Target, an outer membrane protein of a cobalt-zinc-cadmium efflux system from Betaproteobacteria: MNKALDEQIATDLWLKTELVQAYEALSAVQNEIGVLRNEILPAARSAFEVTNKGYELGRFSFLEVLDAQRTLFQNQILHVRALANYQRLINEIERLIGRPLNRVLNQRTTNSSVVKDYEE

Starting design, a 68-residue minibinder: MEDFIKEMEEIIAEIKETNNPEIKKEFIKIAKSYLKMYIKKFGGSDDKEVLLKFLEFFFILDDLLEEI

Backbone model:
């Protein structure tokens, strides 16, 4: 009897520890998504636009435009990777608790404006 | 140029390894947009081998999208 109770307590503690770790990772990824969406991507788009305009006016080289475009692309990829990591962590939490969290990825983390933003 | 080709090959490999269809579609959209802008900037190039390479990337991305 005491051994079965001790094993249940250890299993519950293990599960709580795993959930806390997954939640902390989820919170970190959510913050990363926010920083990319609200700070990094707008800045990278603005830098590309300024550099491209300066190229048209003869003030910047074509290589500088390509560098700015590459930076924008790389940050767009980081944003999608963060969204994928968010979904992976949600799936992990759902596995640990044995049921869905009733979340819709398209409503929070797969912002369709990502596509619009990198075409500008 | 060589950096762009490497970047396209790397993202195509990542797309092939991606199982979530919505994430896969987003990677494809980003890759196609990057390719489209690069073609727009180099579309007046006399180097037909470069343009053919870019077109090959575009067909690969379209095939991957259709598999979703």
């Amino acid at each position: 009897m005491n051994k079965a109770l001790d094993e249940q307590i250890a299993t519950d503690l293990w599960l709580k520890t795993e959930l806390v770790q997954a939640y902390e990772a989820l919170s970190a990824v959510q913050n990363e998504i926010g920083v990319l969406r609200n700070e990094i991507l707008p800045a990278a788009r603005s830098a590309f636009e300024v550099t491209n305009k300066g190229y048209e006016l003869g003030r910047f080289s074509f290589l500088e435009v390509l560098d700015a475009q590459r930076t924008l692309f790389q940050n767009q990829i980081l944003h999608v990777r963060a969204l994928a990591n968010y979904q992976r962590l949600i799936n992990e939490i759902e596995r640990l608790i044995g049921r869905p969290l009733n979340r819709v990825l398209n409503q929070r983390t797969t912002n369709s404006s990502v596509v619009k933003d990198y075409e500008e | 140029m060589e950096d762009f080709i490497k970047e396209m090959e790397e993202i195509i490999a990542e797309i092939k390894e991606t199982n979530n269809p919505e994430i896969k579609k987003e990677f494809i959209k980003i890759a196609k947009s990057y390719l489209k802008m690069y073609i727009k900037k180099f579309g007046g190039s006399d180097d037909k081998e470069v343009l053919l390479k870019f077109l090959e990337f575009f067909f690969i991305l379209d095939d991957l999208l259709e598999e979703i």

The site is a largely helical surface of the target. Hydrophobic F48, F62, L66, F73, I77, V80 and L83 lie among polar residues that include R70 and R81, with Y118 nearby. The binder meets it with helix 1 and helix 2. All structures and changes in binding described here come from computation, not experiment.

## Design 1: F27I

In helix 2, binder F27 rests against target I77, V80 and R81. F27I is predicted to weaken binding, and the starting design remains the current lead. The variant has no reliable pose. Isoleucine is hydrophobic too, but probably cannot cover the surface that the flat ring spans.

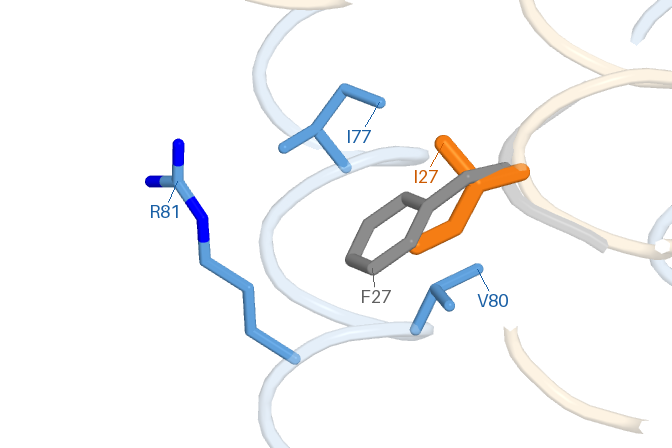
F27I laid onto the starting pose beside target I77, V80 and R81, with the old side chain gray, the new one orange and target residues blue. The close-ups each come from a single predicted structure, whose polar contacts are dashed; only those that persist from model to model count as bonds in the text.

## Design 2: Y34R

Binder Y34, further along helix 2, lies against target Q69 and F73. The Y34R variant is predicted to engage the target less strongly than the current lead and is dropped. Its placement is uncertain. Arginine may fail because it removes aromatic packing and brings positive charge near target R70.

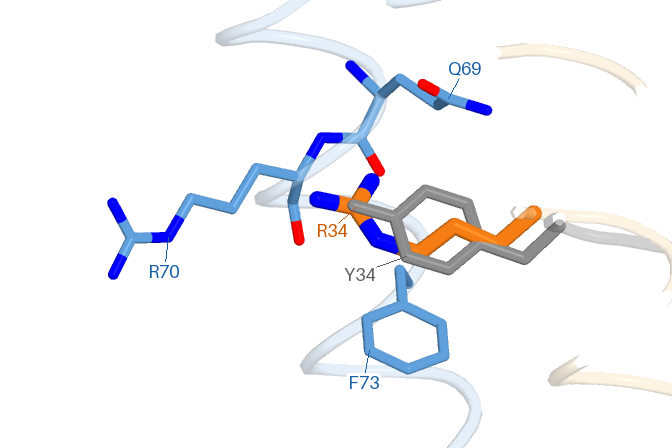
Y34R with target Q69, R70 and F73.

## Design 3: I30Y

Binder I30 sits mid-helix 2, among target F73, Q76, I77, V80 and Y118. The computed verdict on I30Y is an impaired binder, so I30 stays. No dependable pose emerges, plausibly because tyrosine is too bulky for such an enclosed position.

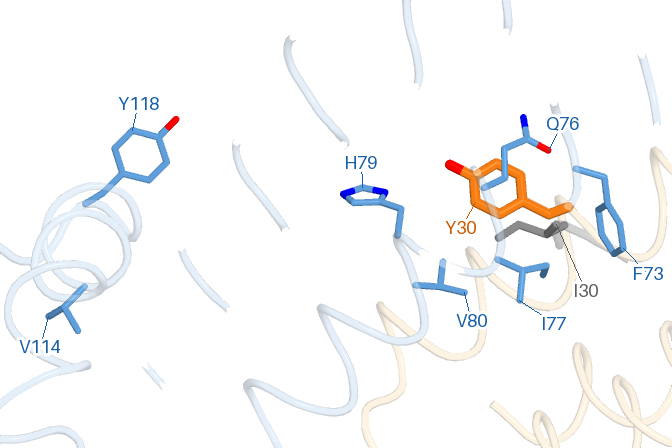
I30Y with target F73, Q76, I77, V80 and Y118.

## Design 4: K41L

Near the end of helix 2, binder K41 hydrogen-bonds to target N52 and touches F62. K41L appears to help predicted binding and becomes the current lead. Leucine gives up the hydrogen bond and nestles against target Y55, F62, V65 and L66, a largely nonpolar patch that probably suits it better than a charged residue. Elsewhere, binder E26 reaches target V115, binder M37 reaches target Q69, and binder K40 forms a salt bridge with target E56.

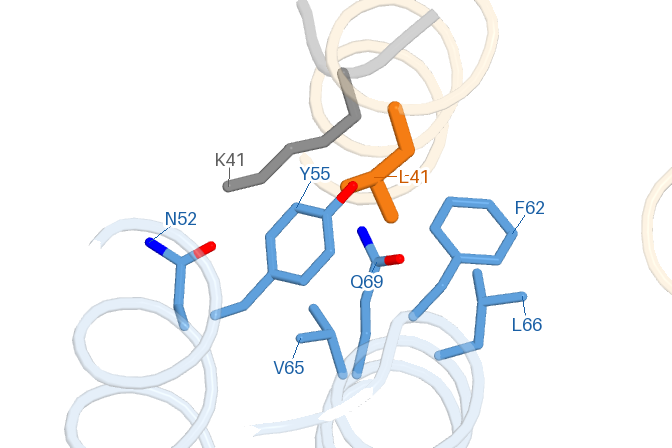
K41L with target N52, Y55, F62, V65 and L66.

## Design 5: E14I/K40Y

Binder E14 in helix 1 forms a salt bridge with target R81, as binder K40 in helix 2 does with target E56. The predicted affinity of E14I/K40Y trails that of the current lead by a wide margin, and neither mutation is kept. The variant cannot be placed reliably. Removing the charge pairs is a likely cause, although their separate contributions are unknown.

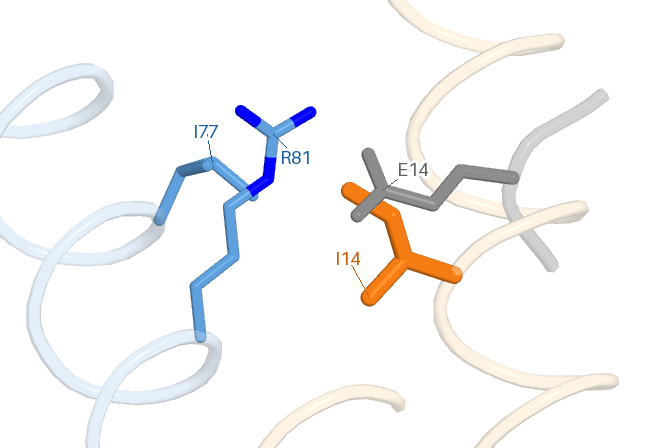
E14I with target I77 and R81.

## Design 6: F4Q/I30V

Binder F4 in helix 1 makes no consistent target contact, while I30 still lies among target F73, Q76, I77, V80 and Y118. F4Q/I30V strengthens predicted binding and becomes the current lead. Q4 only grazes target R70, and V30 keeps its neighbors except V80. Binder D3 loses a salt bridge to target R70, binder E7 stops packing against that arginine, and the bridge from binder K40 to target E56 disappears.

These losses do not explain the gain. Valine may let the helix seat more comfortably, but neither mutation can be credited alone.

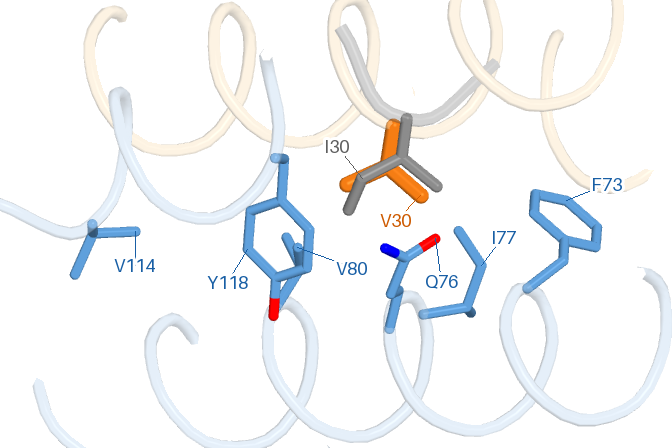
I30V with target F73, Q76, I77, V80 and Y118.

## Design 7: E26R

Binder E26 in helix 2 contacts target V80 and V114. The E26R variant is expected to engage the target far less strongly than the current lead and is discarded. Arginine touches target V80, L83, Y118 and E120 and hydrogen-bonds to the backbone of D117 and Y118. Target Y118 gains contact with binder I23 but loses binder V30, and binder L41 parts from target F62. The new interactions with the target's C-terminal segment may come at the expense of packing along helix 2.

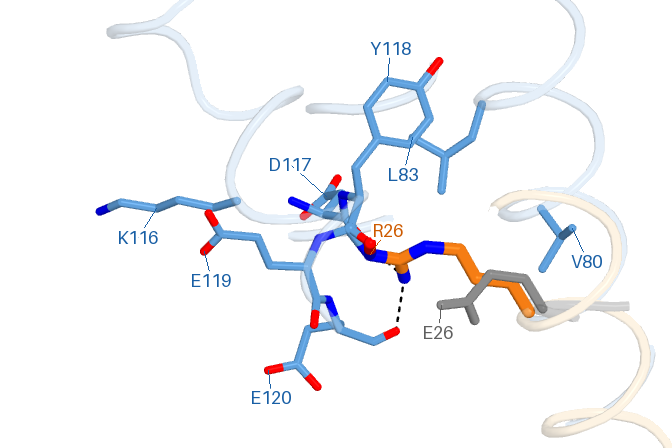
E26R with target V80, L83, D117, Y118 and E120.

## Design 8: M8S/I11V

In helix 1, binder M8 brushes target F73 and binder I11 rests on target I77. M8S/I11V is computed to be an impaired binder and is not retained. S8 has no stable contact, while V11 touches target F73 and I77. Both side chains shrink, which may loosen hydrophobic packing, and serine also supports a helix less well than methionine.

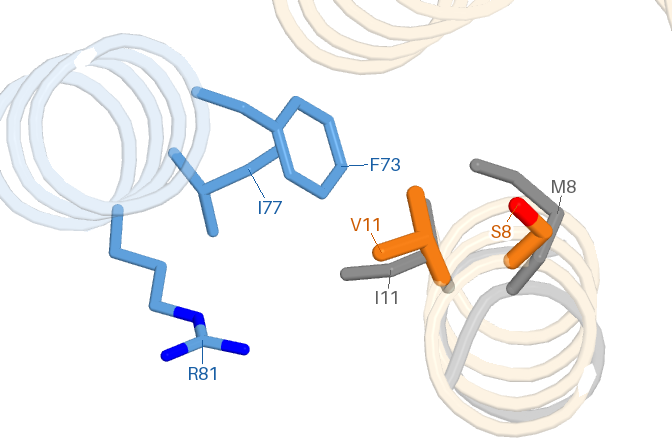
M8S and I11V with target F73, I77 and R81.

## Design 9: S33L

Binder S33 in helix 2 makes only glancing contact with target Y118. S33L seems to hurt predicted binding, so serine stays. Leucine settles against Y118, and binder E7 gains contact with target F73. These added contacts offer no clear explanation for the decline.

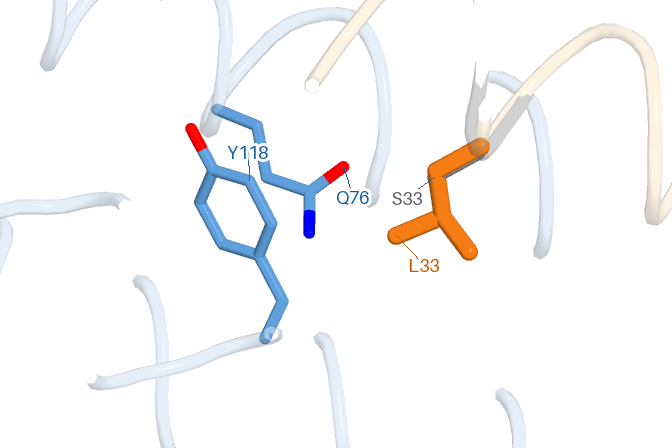
S33L with target Q76 and Y118.

## Design 10: F27M

Binder F27 still covers target I77, V80 and R81. The modelled affinity of F27M falls far below that of the current lead, and the mutation is rejected. As with isoleucine, no reliable pose results. Neither a branched nor a flexible hydrophobic chain substitutes for phenylalanine, suggesting that the shape of the ring matters.

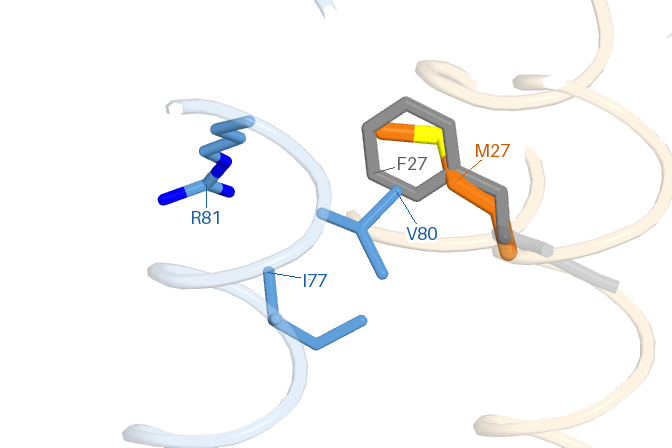
F27M with target I77, V80 and R81.

## Design 11: M37T

Binder M37 in helix 2 lies against target F48 and Q69. M37T makes predicted binding stronger and becomes the current lead. Threonine keeps both neighbors, while binder V30 loses contact with target Y118. The contacts do not reveal the cause, though a short side chain may fit here with less crowding and less flexibility to lose.

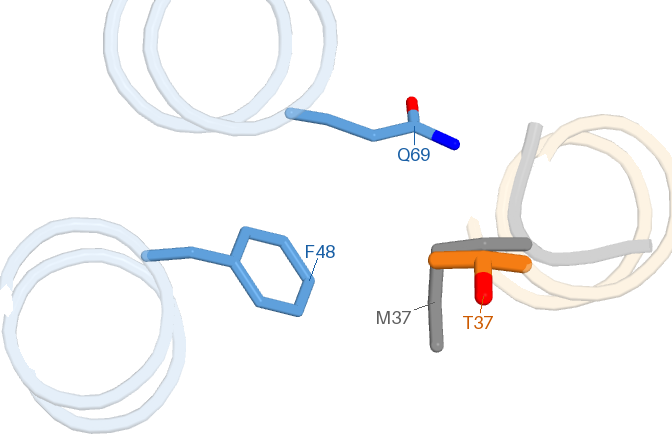
M37T with target F48 and Q69.

## Design 12: D3E

Binder D3, at the start of helix 1, has no persistent target contact in the current lead. The D3E variant is predicted to engage the target about as strongly as the current lead and is not adopted. The longer glutamate forms a salt bridge with target R70. Such a peripheral charge pair may gain little over interaction with water.

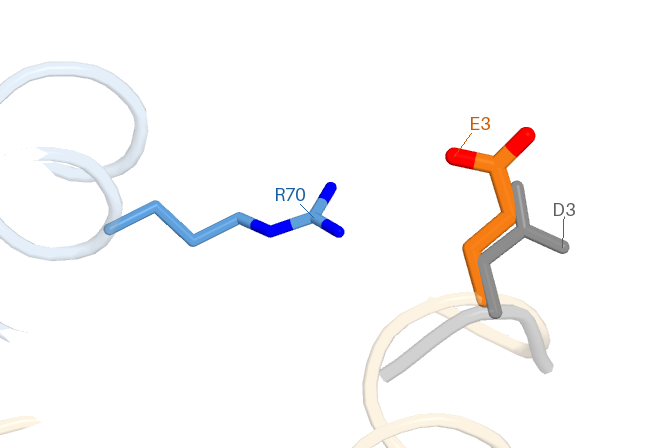
D3E with target R70.

## Design 13: S45A

Binder S45 lies in the loop after helix 2, without steady target contact. The computed verdict on S45A is a roughly equivalent binder, and the current lead stands. Alanine also stays clear of the target, consistent with a position outside the interface.

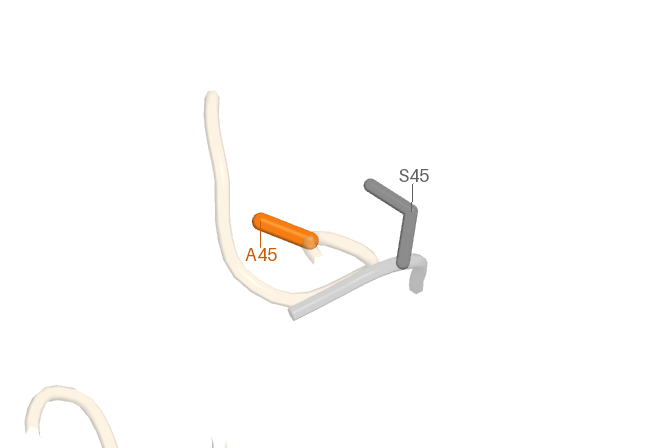
S45A, with no target residue close enough to be drawn.

## Design 14: V30L

Binder V30 now touches target F73, Q76 and I77. V30L appears to harm predicted binding, so valine remains. Leucine keeps Q76 and I77 but trades F73 for V80. Together with the tyrosine and valine designs, this suggests that position 30 favors a compact, beta-branched side chain that sits against target F73.

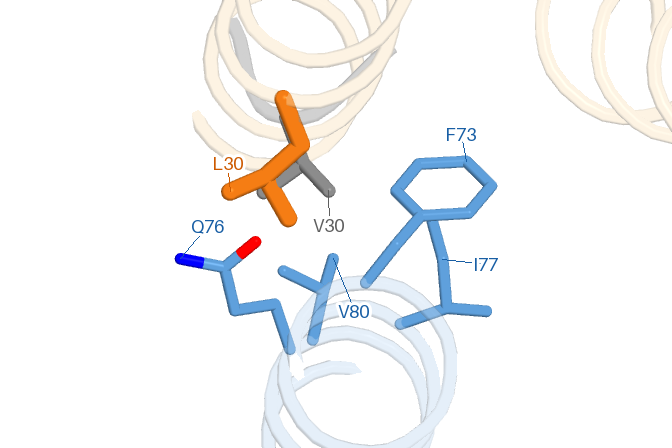
V30L with target F73, Q76, I77 and V80.

## Design 15: E7W/F42V

Binder E7 in helix 1 forms a salt bridge with target R70, and binder F42 at the end of helix 2 contacts target F62. The predicted affinity of E7W/F42V roughly equals that of the current lead, and neither mutation is carried forward. W7 spreads over target R70, F73 and Q74, while V42 still reaches F62. Binder M8 gains contact with target F73, and binder E26 and K29 with target V115. Added packing may offset the lost salt bridge and the smaller residue at 42, or both mutations may be nearly neutral.

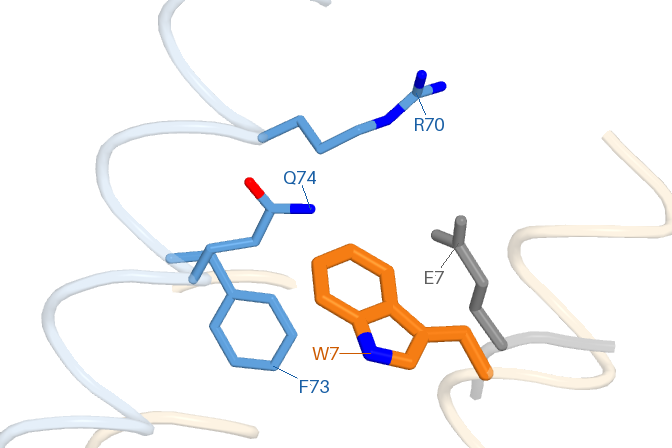
E7W with target R70, F73 and Q74.

## Design 16: E7D/L55K

Binder E7 again starts out paired with target R70, while binder L55 in helix 3 has no regular target contact. E7D/L55K is predicted to strengthen binding and becomes the current lead. D7 keeps the salt bridge and lies against target R70 and F73. Binder D3 now also contacts R70 and forms a salt bridge with it. The shorter aspartate may let both acids gather around this arginine. K55 stays off the interface, but an indirect contribution cannot be excluded.

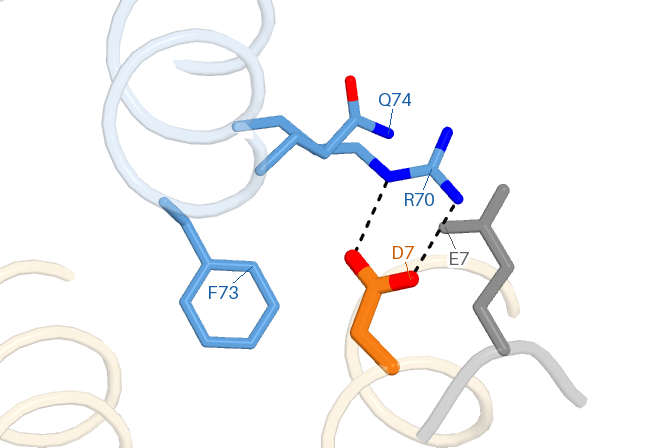
E7D with target R70, F73 and Q74.

## Design 17: D3E/F58L

Binder D3 now lies against target R70 in a salt bridge, and binder F58 in helix 3 makes no lasting target contact. The D3E/F58L variant is expected to engage the target about as strongly as the current lead, which is retained. E3 preserves the interactions with R70, and L58 remains off the interface. Target F73 gains binder M8 but loses binder D7, and binder L41 reaches target F48. As in design 12, either acid seems acceptable at position 3.

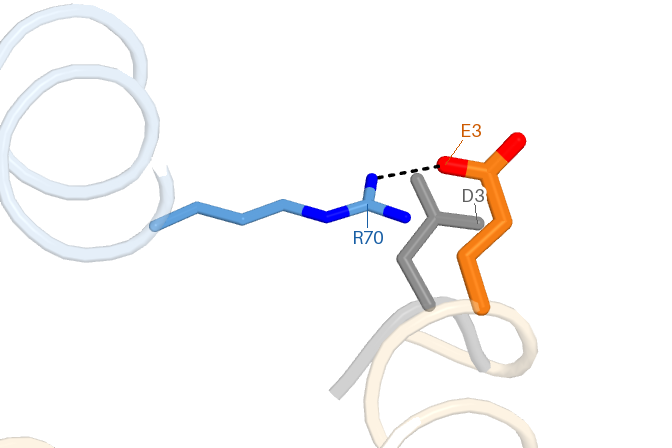
D3E with target R70.

## Final design and target preferences

The best design overall is design 16, which carries F4Q/E7D/I30V/M37T/K41L/L55K. It is predicted to bind far better than the starting design, and its interface is modelled with confidence.

Final sequence: MEDQIKDMEEIIAEIKETNNPEIKKEFIKVAKSYLKTYIKLFGGSDDKEVLLKFKEFFFILDDLLEEI

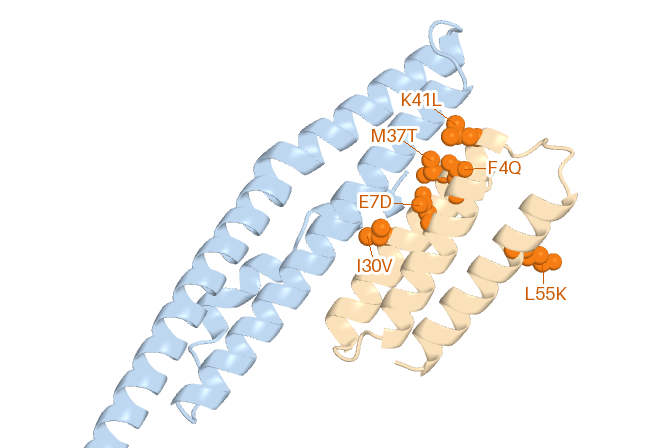
The final complex, with the target pale blue, the binder pale orange and side chains that differ from the start as orange spheres.

The predictions favor a largely hydrophobic contact strip along binder helix 2. Aromatic residues suit binder position 27, over target I77, V80 and R81, and position 34, against target Q69 and F73. Compact side chains suit position 30, where valine meets target F73, Q76 and I77, and position 37, where threonine meets target F48 and Q69. Leucine is preferred to lysine at 41, beside target F62 and V65. Binder I23, Y38 and F42 extend the strip onto target L83 and A84, L66, and F62, respectively, although none is tested alone.

On helix 1, the favored arrangement has binder I11 against target F73 and I77, acids at 3 and 7 facing target R70, and E14 facing target R81. Support for positions 7, 11 and 14 comes only from paired mutations, and a design with tryptophan at 7 is tolerated.

The predictions argue against isoleucine or methionine at binder position 27, tyrosine or leucine at 30, arginine at 26 or 34, and leucine at 33. They also disfavor shrinking M8 and I11 together, or replacing both E14 and K40 with uncharged residues. On this surface, well-fitting side chains appear to matter more to predicted binding than added contacts.